The target is an ASCH domain-containing protein from Bacillota.

Target sequence: MDGLIIKEKWLRLILSGLKSWEIRGSRTKKRGTIYLIQSGSSHIMGQVDIVDCIELTKERYEKNRGKHCIEAGWESLPYSAPYAWVLENCVQYQKPIPYKHPQGAVIWVKGIAREREVEQHEV

Starting nanobody, numbered sequentially along the chain: EVQLVESGGGLVQPGGSLRLSCAASDYNFSNYKMGWYRQAPGKGREFVAAIAFNGDTFYADSVKGRFTISRDNSKNTVYLQMNSLRAEDTAVYYCAAGDYRRPSFEYWGQGTQVTVSS

The predicted pose of the binder on its target:
């Protein structure tokens, strides 16, 4: 299962159920459950479902601040064509799960092998 | 269904304080995320603060250090303590609630007016 790398500020909002729109500079066709990884932690903090992807306009961005939870204005976004990745069913793990972070991964970690799985294979 | 009733709004001078309350009518309150949003005239509704079912909090950058959200699950109530109020805090403040597993707040109060003027 793939993991999305997110900075702590936004990750907390997603895992608490408060932020349902993750704003990105590109469309995604990914759907279903993904892991959520705190940037720089080498730990999986939880999971969420991607259920839709919406191209944003200024009007959609401003009307949906309660979903994306970004204070900054539309004009300050670092994207020429921003998208909302629509999230549902957040789950915060009681204990963060370690994983081996691939060198150079900054957005996605593909095919995550969890520490528990490695331990089982050695028995 | 869930009913939310805000109170505590009013007129206050810049630098003053107000405490907003939001009473919820649902026995399932402890499983809800709760939030405060505000809407100034001619503007969209803006996130202010939220408190998750587990007590974690988050604040808009514009209110950090001045506003404190809290909850009392025994009273089915969420609070917003607003200190060091500024003219730009003038708005109708809305309480919001939703199941923590759902992506959005599903239930909204009718709002309470906060006016900060000299």
């Amino acid at each position: 299962m793939d993991g999305l790398i997110i900075k702590e500020k936004w990750l907390r909002l997603i895992l608490s159920g408060l932020k349902s729109w993750e704003i990105r500079g590109s469309r995604t066709k990914k759907r279903g459950t993904i892991y959520l990884i705190q940037s720089g932690s080498s730990h999986i903090m939880g999971q969420v479902d991607i259920v839709d992807c919406i191209e944003l306009t200024k009007e959609r961005y401003e009307k949906n601040r309660g979903k994306h939870c970004i204070e900054a204005g539309w004009e300050s976004l670092p994207y020429s064509a921003p998208y909302a990745w629509v999230l549902e069913n957040c789950v915060q793990y009681q204990k963060p799960i370690p994983y081996k972070h691939p060198q150079g991964a900054v957005i996605w970690v593909k095919g995550i092998a969890r520490e528990r799985e490695v331990e089982q294979h050695e028995v | 269904e869930v009913q939310l009733v805000e109170s505590g709004g009013g007129l206050v001078q810049p630098g003053g304080s107000l405490r907003l309350s939001c009473a919820a009518s649902d026995y399932n309150f402890s499983n809800y995320k709760m939030g405060w949003y505000r809407q100034a005239p001619g503007k969209g509704r803006e996130f202010v603060a939220a408190i998750a079912f587990n007590g974690d909090t988050f604040y808009a950058d514009s209110v950090k250090g001045r506003f404190t959200i809290s909850r009392d699950n025994s009273k089915n109530t969420v609070y917003l303590q607003m200190n060091s109020l500024r003219a730009e805090d003038t708005a109708v403040y809305y309480c919001a609630a939703g199941d923590y597993r759902r992506p959005s707040f599903e239930y909204w109060g009718q709002g309470t007016q906060v006016t900060v003027s000299s």

None of these binders has been made or tested, so every structure and every effect on binding is a computed prediction.

What happens if lysine replaces arginine in the binder's CDR3 loop? The first candidate is R101K, at a residue that makes a backbone-to-backbone hydrogen bond with the target's Asn89. Computed binding goes down sharply, and the candidate cannot be placed reliably on the target. Lysine keeps both the backbone and the positive charge, so arginine's broad guanidinium tip may matter.

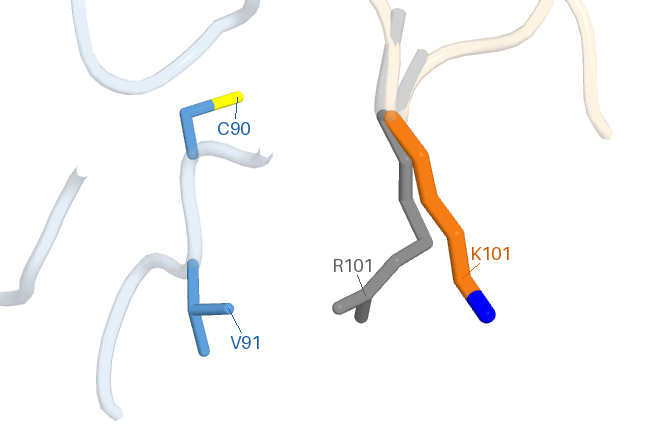
R101K, laid onto the earlier design's pose near Cys90 and Val91, with the old side chain gray, the new one orange and target residues blue. In every panel, a dashed line is a polar contact in that particular model; a bond that most other predictions lack is treated as absent in the text.

How does an aromatic ring fare one position along? R102F replaces a binder arginine that only grazes the target's Gly17. It scores far below the starting design. Its binding position is uncertain, and such a light contact does not explain the loss, though the acidic target residue Glu88 nearby may favor a positive charge.

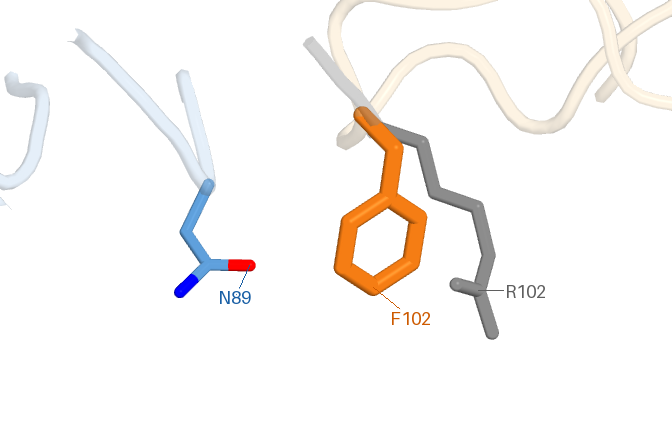
R102F beside the target's Asn89.

What does swapping a rigid residue for a flexible one do? P103G changes a CDR3 proline that hydrogen-bonds through its backbone to the target's Ser20 and rests against Glu88. The substitution is predicted to strengthen binding and is carried forward. Gly103 makes backbone hydrogen bonds to both Ser20 and Glu88. Unlike proline, glycine has a backbone NH and can bend freely, which probably lets the loop settle closer to the target.

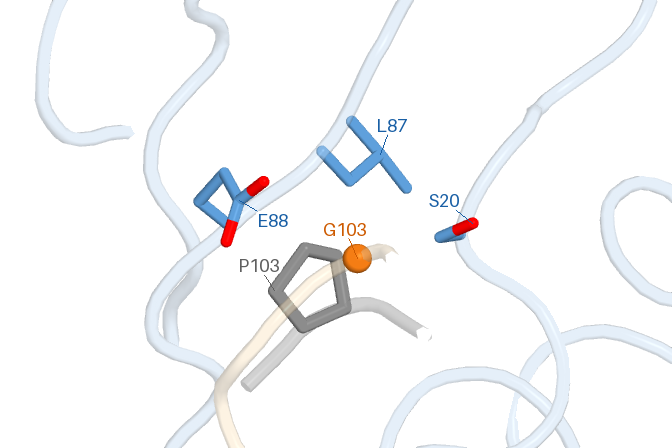
P103G with the target's Ser20, Leu87 and Glu88.

What about a larger side chain next door? S104Y alters a binder serine with no lasting target contact. This candidate is far inferior by the score to the best design so far. No dependable binding mode emerges, perhaps because the ring crowds the interface or reshapes CDR3.

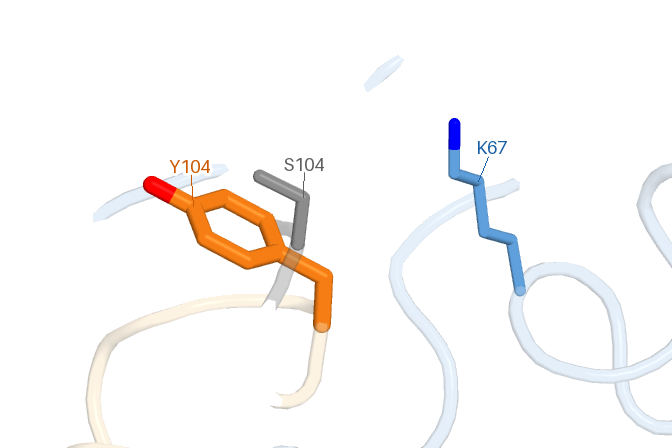
S104Y near the target's Lys67.

How does a short polar residue compare at binder position 101? R101T removes the arginine, which now lies against the target's Asn89 as well as sharing a backbone hydrogen bond with it. Computed binding drops steeply. Threonine keeps both interactions, so the contacts leave this result unexplained.

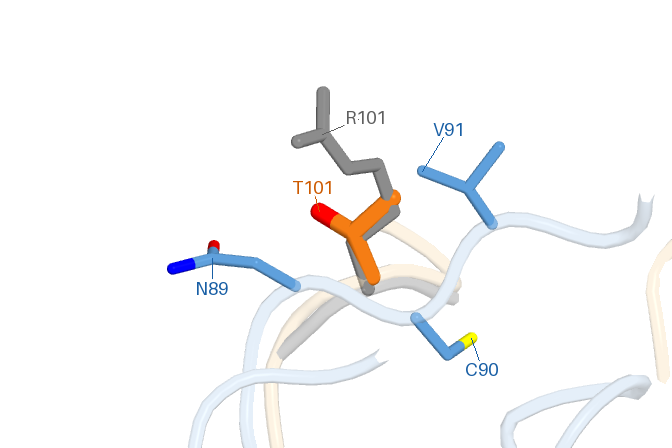
R101T with the target's Asn89, Cys90 and Val91.

What if binder position 103 carries a long, charged side chain? G103R replaces the glycine whose backbone bonds to the target's Ser20 and Glu88. It is predicted to weaken binding greatly, and the complex becomes uncertain. Arginine could in principle pair with Glu88, but a backbone this close to the target probably leaves it no room.

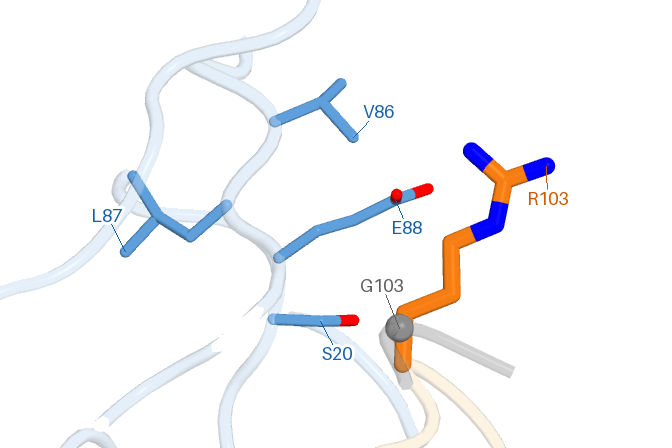
G103R among the target's Ser20, Val86, Leu87 and Glu88.

Is the binder's Arg101 interchangeable with a hydrophobic ring? R101F puts phenylalanine at the residue that lies along the target's Asn89 and bonds to its backbone. The candidate scores far below the best design so far and has no well-defined placement. Bulk alone does not seem to supply what arginine offers.

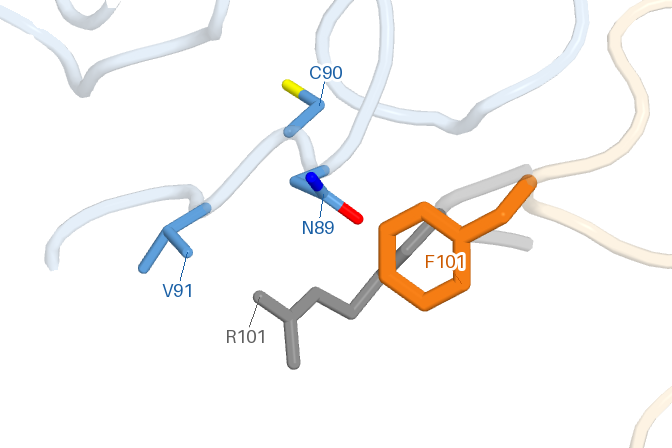
R101F near the target's Asn89, Cys90 and Val91.

And if that ring bears a hydroxyl? R101Y replaces the same arginine, with the same contacts to the target's Asn89. Computed binding falls a long way, again without a trustworthy complex. With lysine, threonine and both rings all faring badly, the position seems to need arginine's combination of reach, charge and shape.

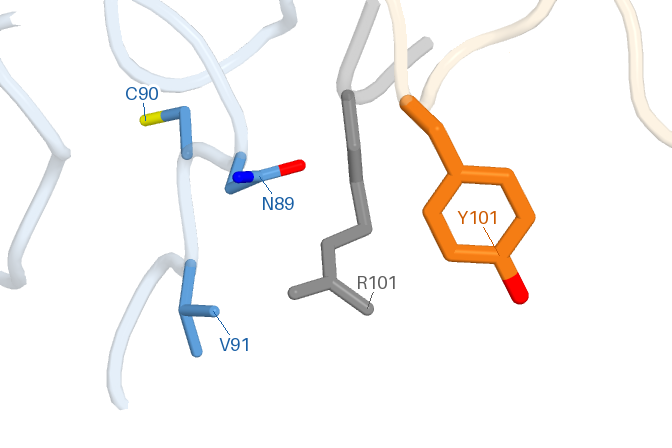
R101Y beside the target's Asn89, Cys90 and Val91.

What difference does one methyl group make in the binder's CDR2 loop? T57S trims a threonine that brushes the target's Leu18. Predicted binding is essentially unchanged, and Thr57 stays. Serine brushes Leu18 too, suggesting that the methyl contributes little.

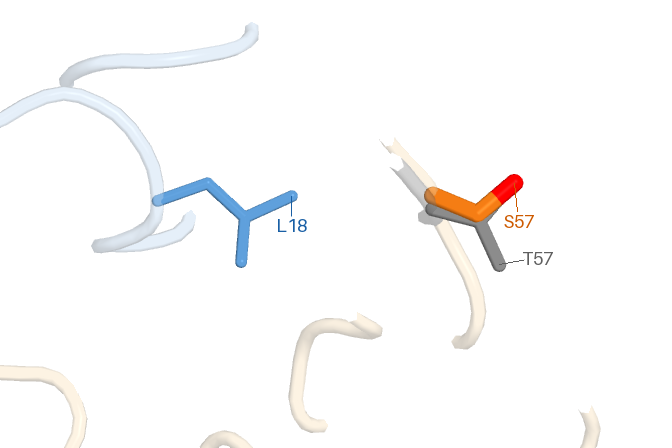
T57S next to the target's Leu18.

How does histidine behave at binder position 103? G103H puts a polar ring on the backbone that bonds to the target's Ser20 and Glu88. By the score, it is far inferior to the best design so far. Where it would bind is unclear, and as with arginine, crowding is a likely cause.

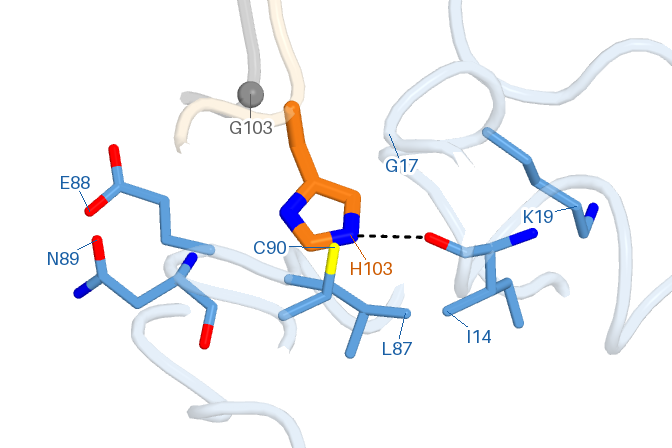
G103H with the target's Ile14, Gly17, Lys19 and Leu87 to Cys90.

What does a hydroxyl do farther along CDR3? F105Y changes a binder phenylalanine that started against the target's Leu18 but now has no consistent contact. Computed binding goes up, making this the best design so far. Tyr105 only skims Leu18, while the binder's Phe58 gains contact with the target's Arg65 and Gly103 loses its bond to the target's Glu88. The benefit may come from a small shift in how the whole nanobody sits.

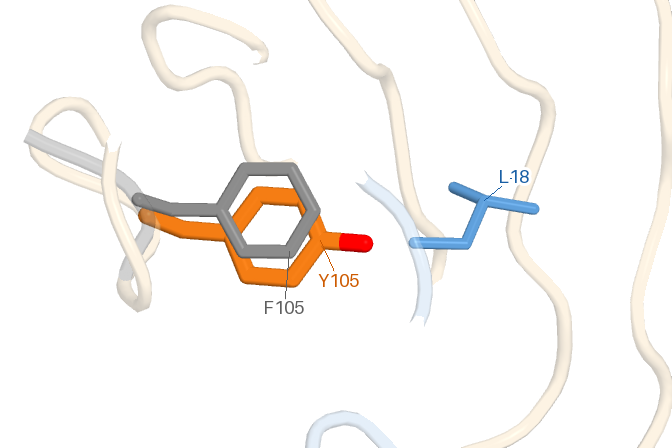
F105Y beside the target's Leu18.

How do aromatic and aliphatic side chains compare at binder position 53? F53L replaces a CDR2 phenylalanine that rests on the target's Ser16. The substitution is predicted to weaken binding severely, with no reliable fit to the target. Leucine is also hydrophobic, so the flat ring may be what suits this stretch of helix.

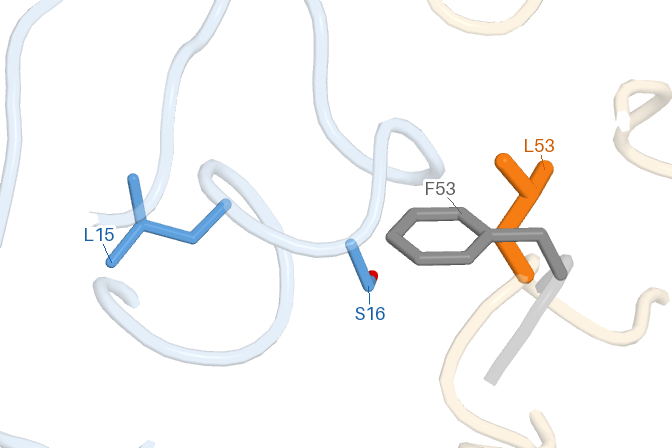
F53L, laid onto the earlier design's pose near the target's Leu15 and Ser16.

What follows from enlarging the residue before it? A52Y changes a binder alanine nestled against the target's Ser16 and Leu18. It scores far below the best design so far. The complex is poorly defined, plausibly because a space that fits a methyl group cannot take a tyrosine ring.

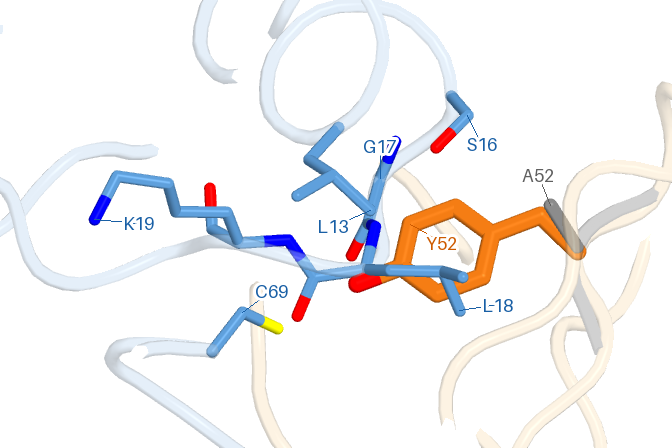
A52Y, laid onto the earlier design's pose among the target's Leu13, Ser16 to Lys19 and Cys69.

What happens with a positive charge at binder position 58? F58R replaces a CDR2 ring that lies across the target's Arg65, Cys69 and Glu71. Computed binding goes down. Arg58 hydrogen-bonds to the backbone of Arg65 and still touches Cys69, and the binder's Gly103 regains its bond to the target's Glu88. These bonds apparently do not make up for the ring's broader packing.

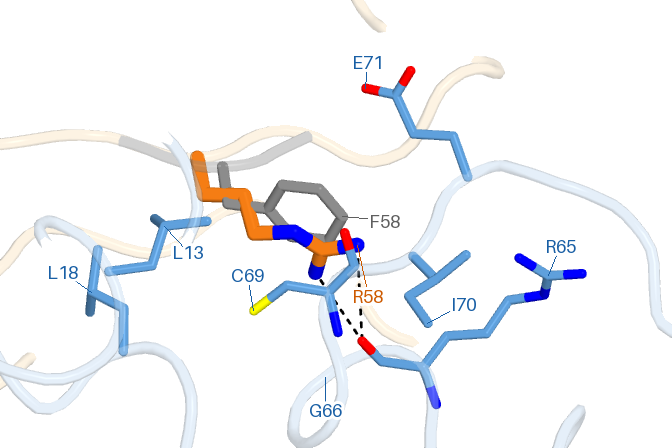
F58R with the target's Leu13, Leu18, Arg65, Gly66 and Cys69 to Glu71.

How does a nonpolar side chain do at binder position 103? G103L replaces the glycine, whose backbone now bonds only to the target's Ser20. Predicted binding weakens drastically, and no clear placement is found. Charged, polar and hydrophobic replacements for glycine have all lost heavily, which points to limited space or a backbone shape that favors glycine.

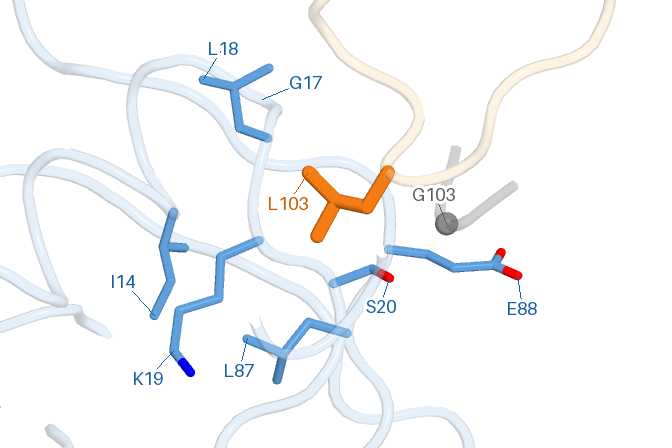
G103L among the target's Ile14, Gly17 to Ser20, Leu87 and Glu88.

What if binder position 58 keeps its ring and adds a hydroxyl? F58Y modifies the phenylalanine spanning the target's Arg65, Cys69 and Glu71. This candidate is inferior by the score. Tyr58 hydrogen-bonds to the backbone of Cys69 and Ile70, but of the three packing partners it retains only Cys69. As with arginine, trading broad contact for hydrogen bonding seems a poor exchange here.

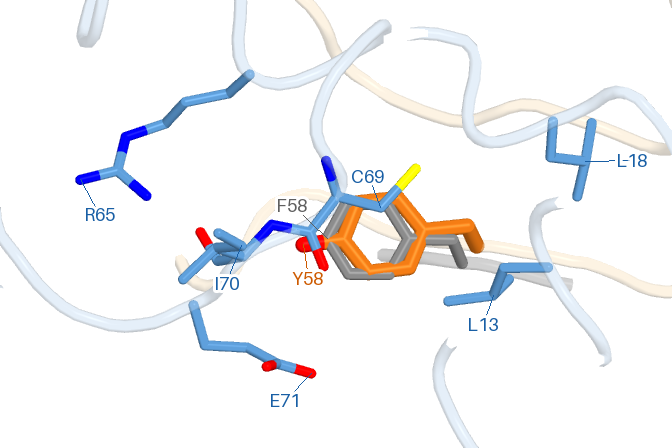
F58Y with the target's Leu13, Leu18, Arg65 and Cys69 to Ile70 and Glu71.

How does an acid fare at binder position 57? T57E replaces a threonine now in faint contact with the target's Leu13 and Leu18. It scores below the best design so far. Glu57 grazes only Leu18, although the binder's Gly103 recovers its bond to the target's Glu88. Since serine was tolerated earlier, the cost probably lies in putting a longer, charged group beside hydrophobic leucines.

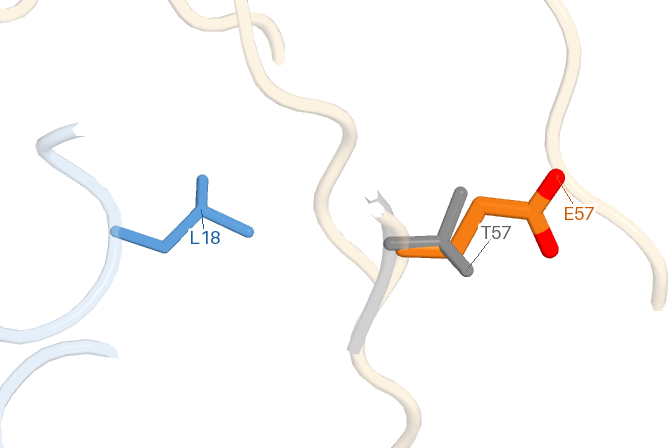
T57E near the target's Leu18.

What comes of making the neighboring position neutral? D56T replaces a binder aspartate that forms a salt bridge with the target's Arg12. The substitution is predicted to strengthen binding and is kept. Thr56 sits against the target's Ser16, and the binder gains further packing: Phe47 with Arg65, Ala50 with Leu18, and Phe58 with Ile70. Exposed salt bridges are often worth little, and giving this one up may let the surfaces fit more closely.

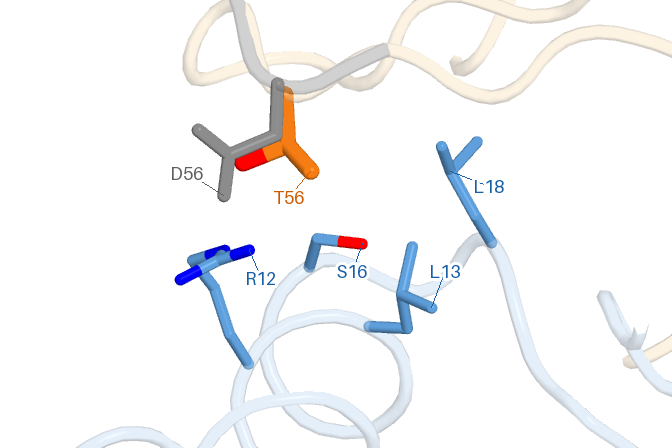
D56T with the target's Arg12, Leu13, Ser16 and Leu18.

The best design overall is D56T+P103G+F105Y, which scores far above the starting nanobody and has a confidently predicted interface.

Final sequence: EVQLVESGGGLVQPGGSLRLSCAASDYNFSNYKMGWYRQAPGKGREFVAAIAFNGTTFYADSVKGRFTISRDNSKNTVYLQMNSLRAEDTAVYYCAAGDYRRGSYEYWGQGTQVTVSS

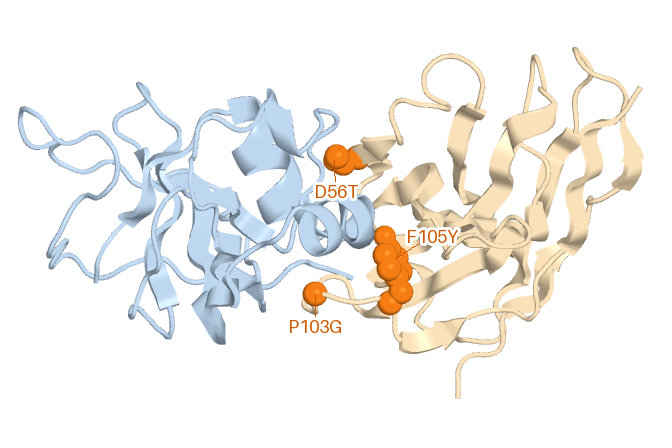
The final complex, with the target pale blue, the binder pale orange and the side chains that differ from the start as orange spheres.

For this target, the predictions favor a close fit around its Ser16, Gly17 and Leu18. The binder covers them with small residues at Ala50 and Ala52, a ring at Phe53 and a neutral Thr56, while Lys33 hydrogen-bonds to the Gly17 backbone. Position 57 does best with threonine or serine. Over the target's Arg65 to Glu71 stretch, the preference is for plain phenylalanine at binder position 58, supported by the framework's Phe47 and a salt bridge from Lys64 to Glu71.

In CDR3, the predictions favor arginine at 101, lying backbone to backbone with the target's Asn89, and at 102, which ends up in a salt bridge with Glu88. The binder's Tyr100 rests on the target's Cys90, glycine at 103 bonds to Ser20, and tyrosine is preferred to phenylalanine at 105. The changes to avoid, by these predictions, are bulk at binder positions 52, 103 and 104, loss of either arginine or of the Phe53 ring, an acid at 56 or 57, and polar groups at 58 that gain hydrogen bonds at the expense of packing.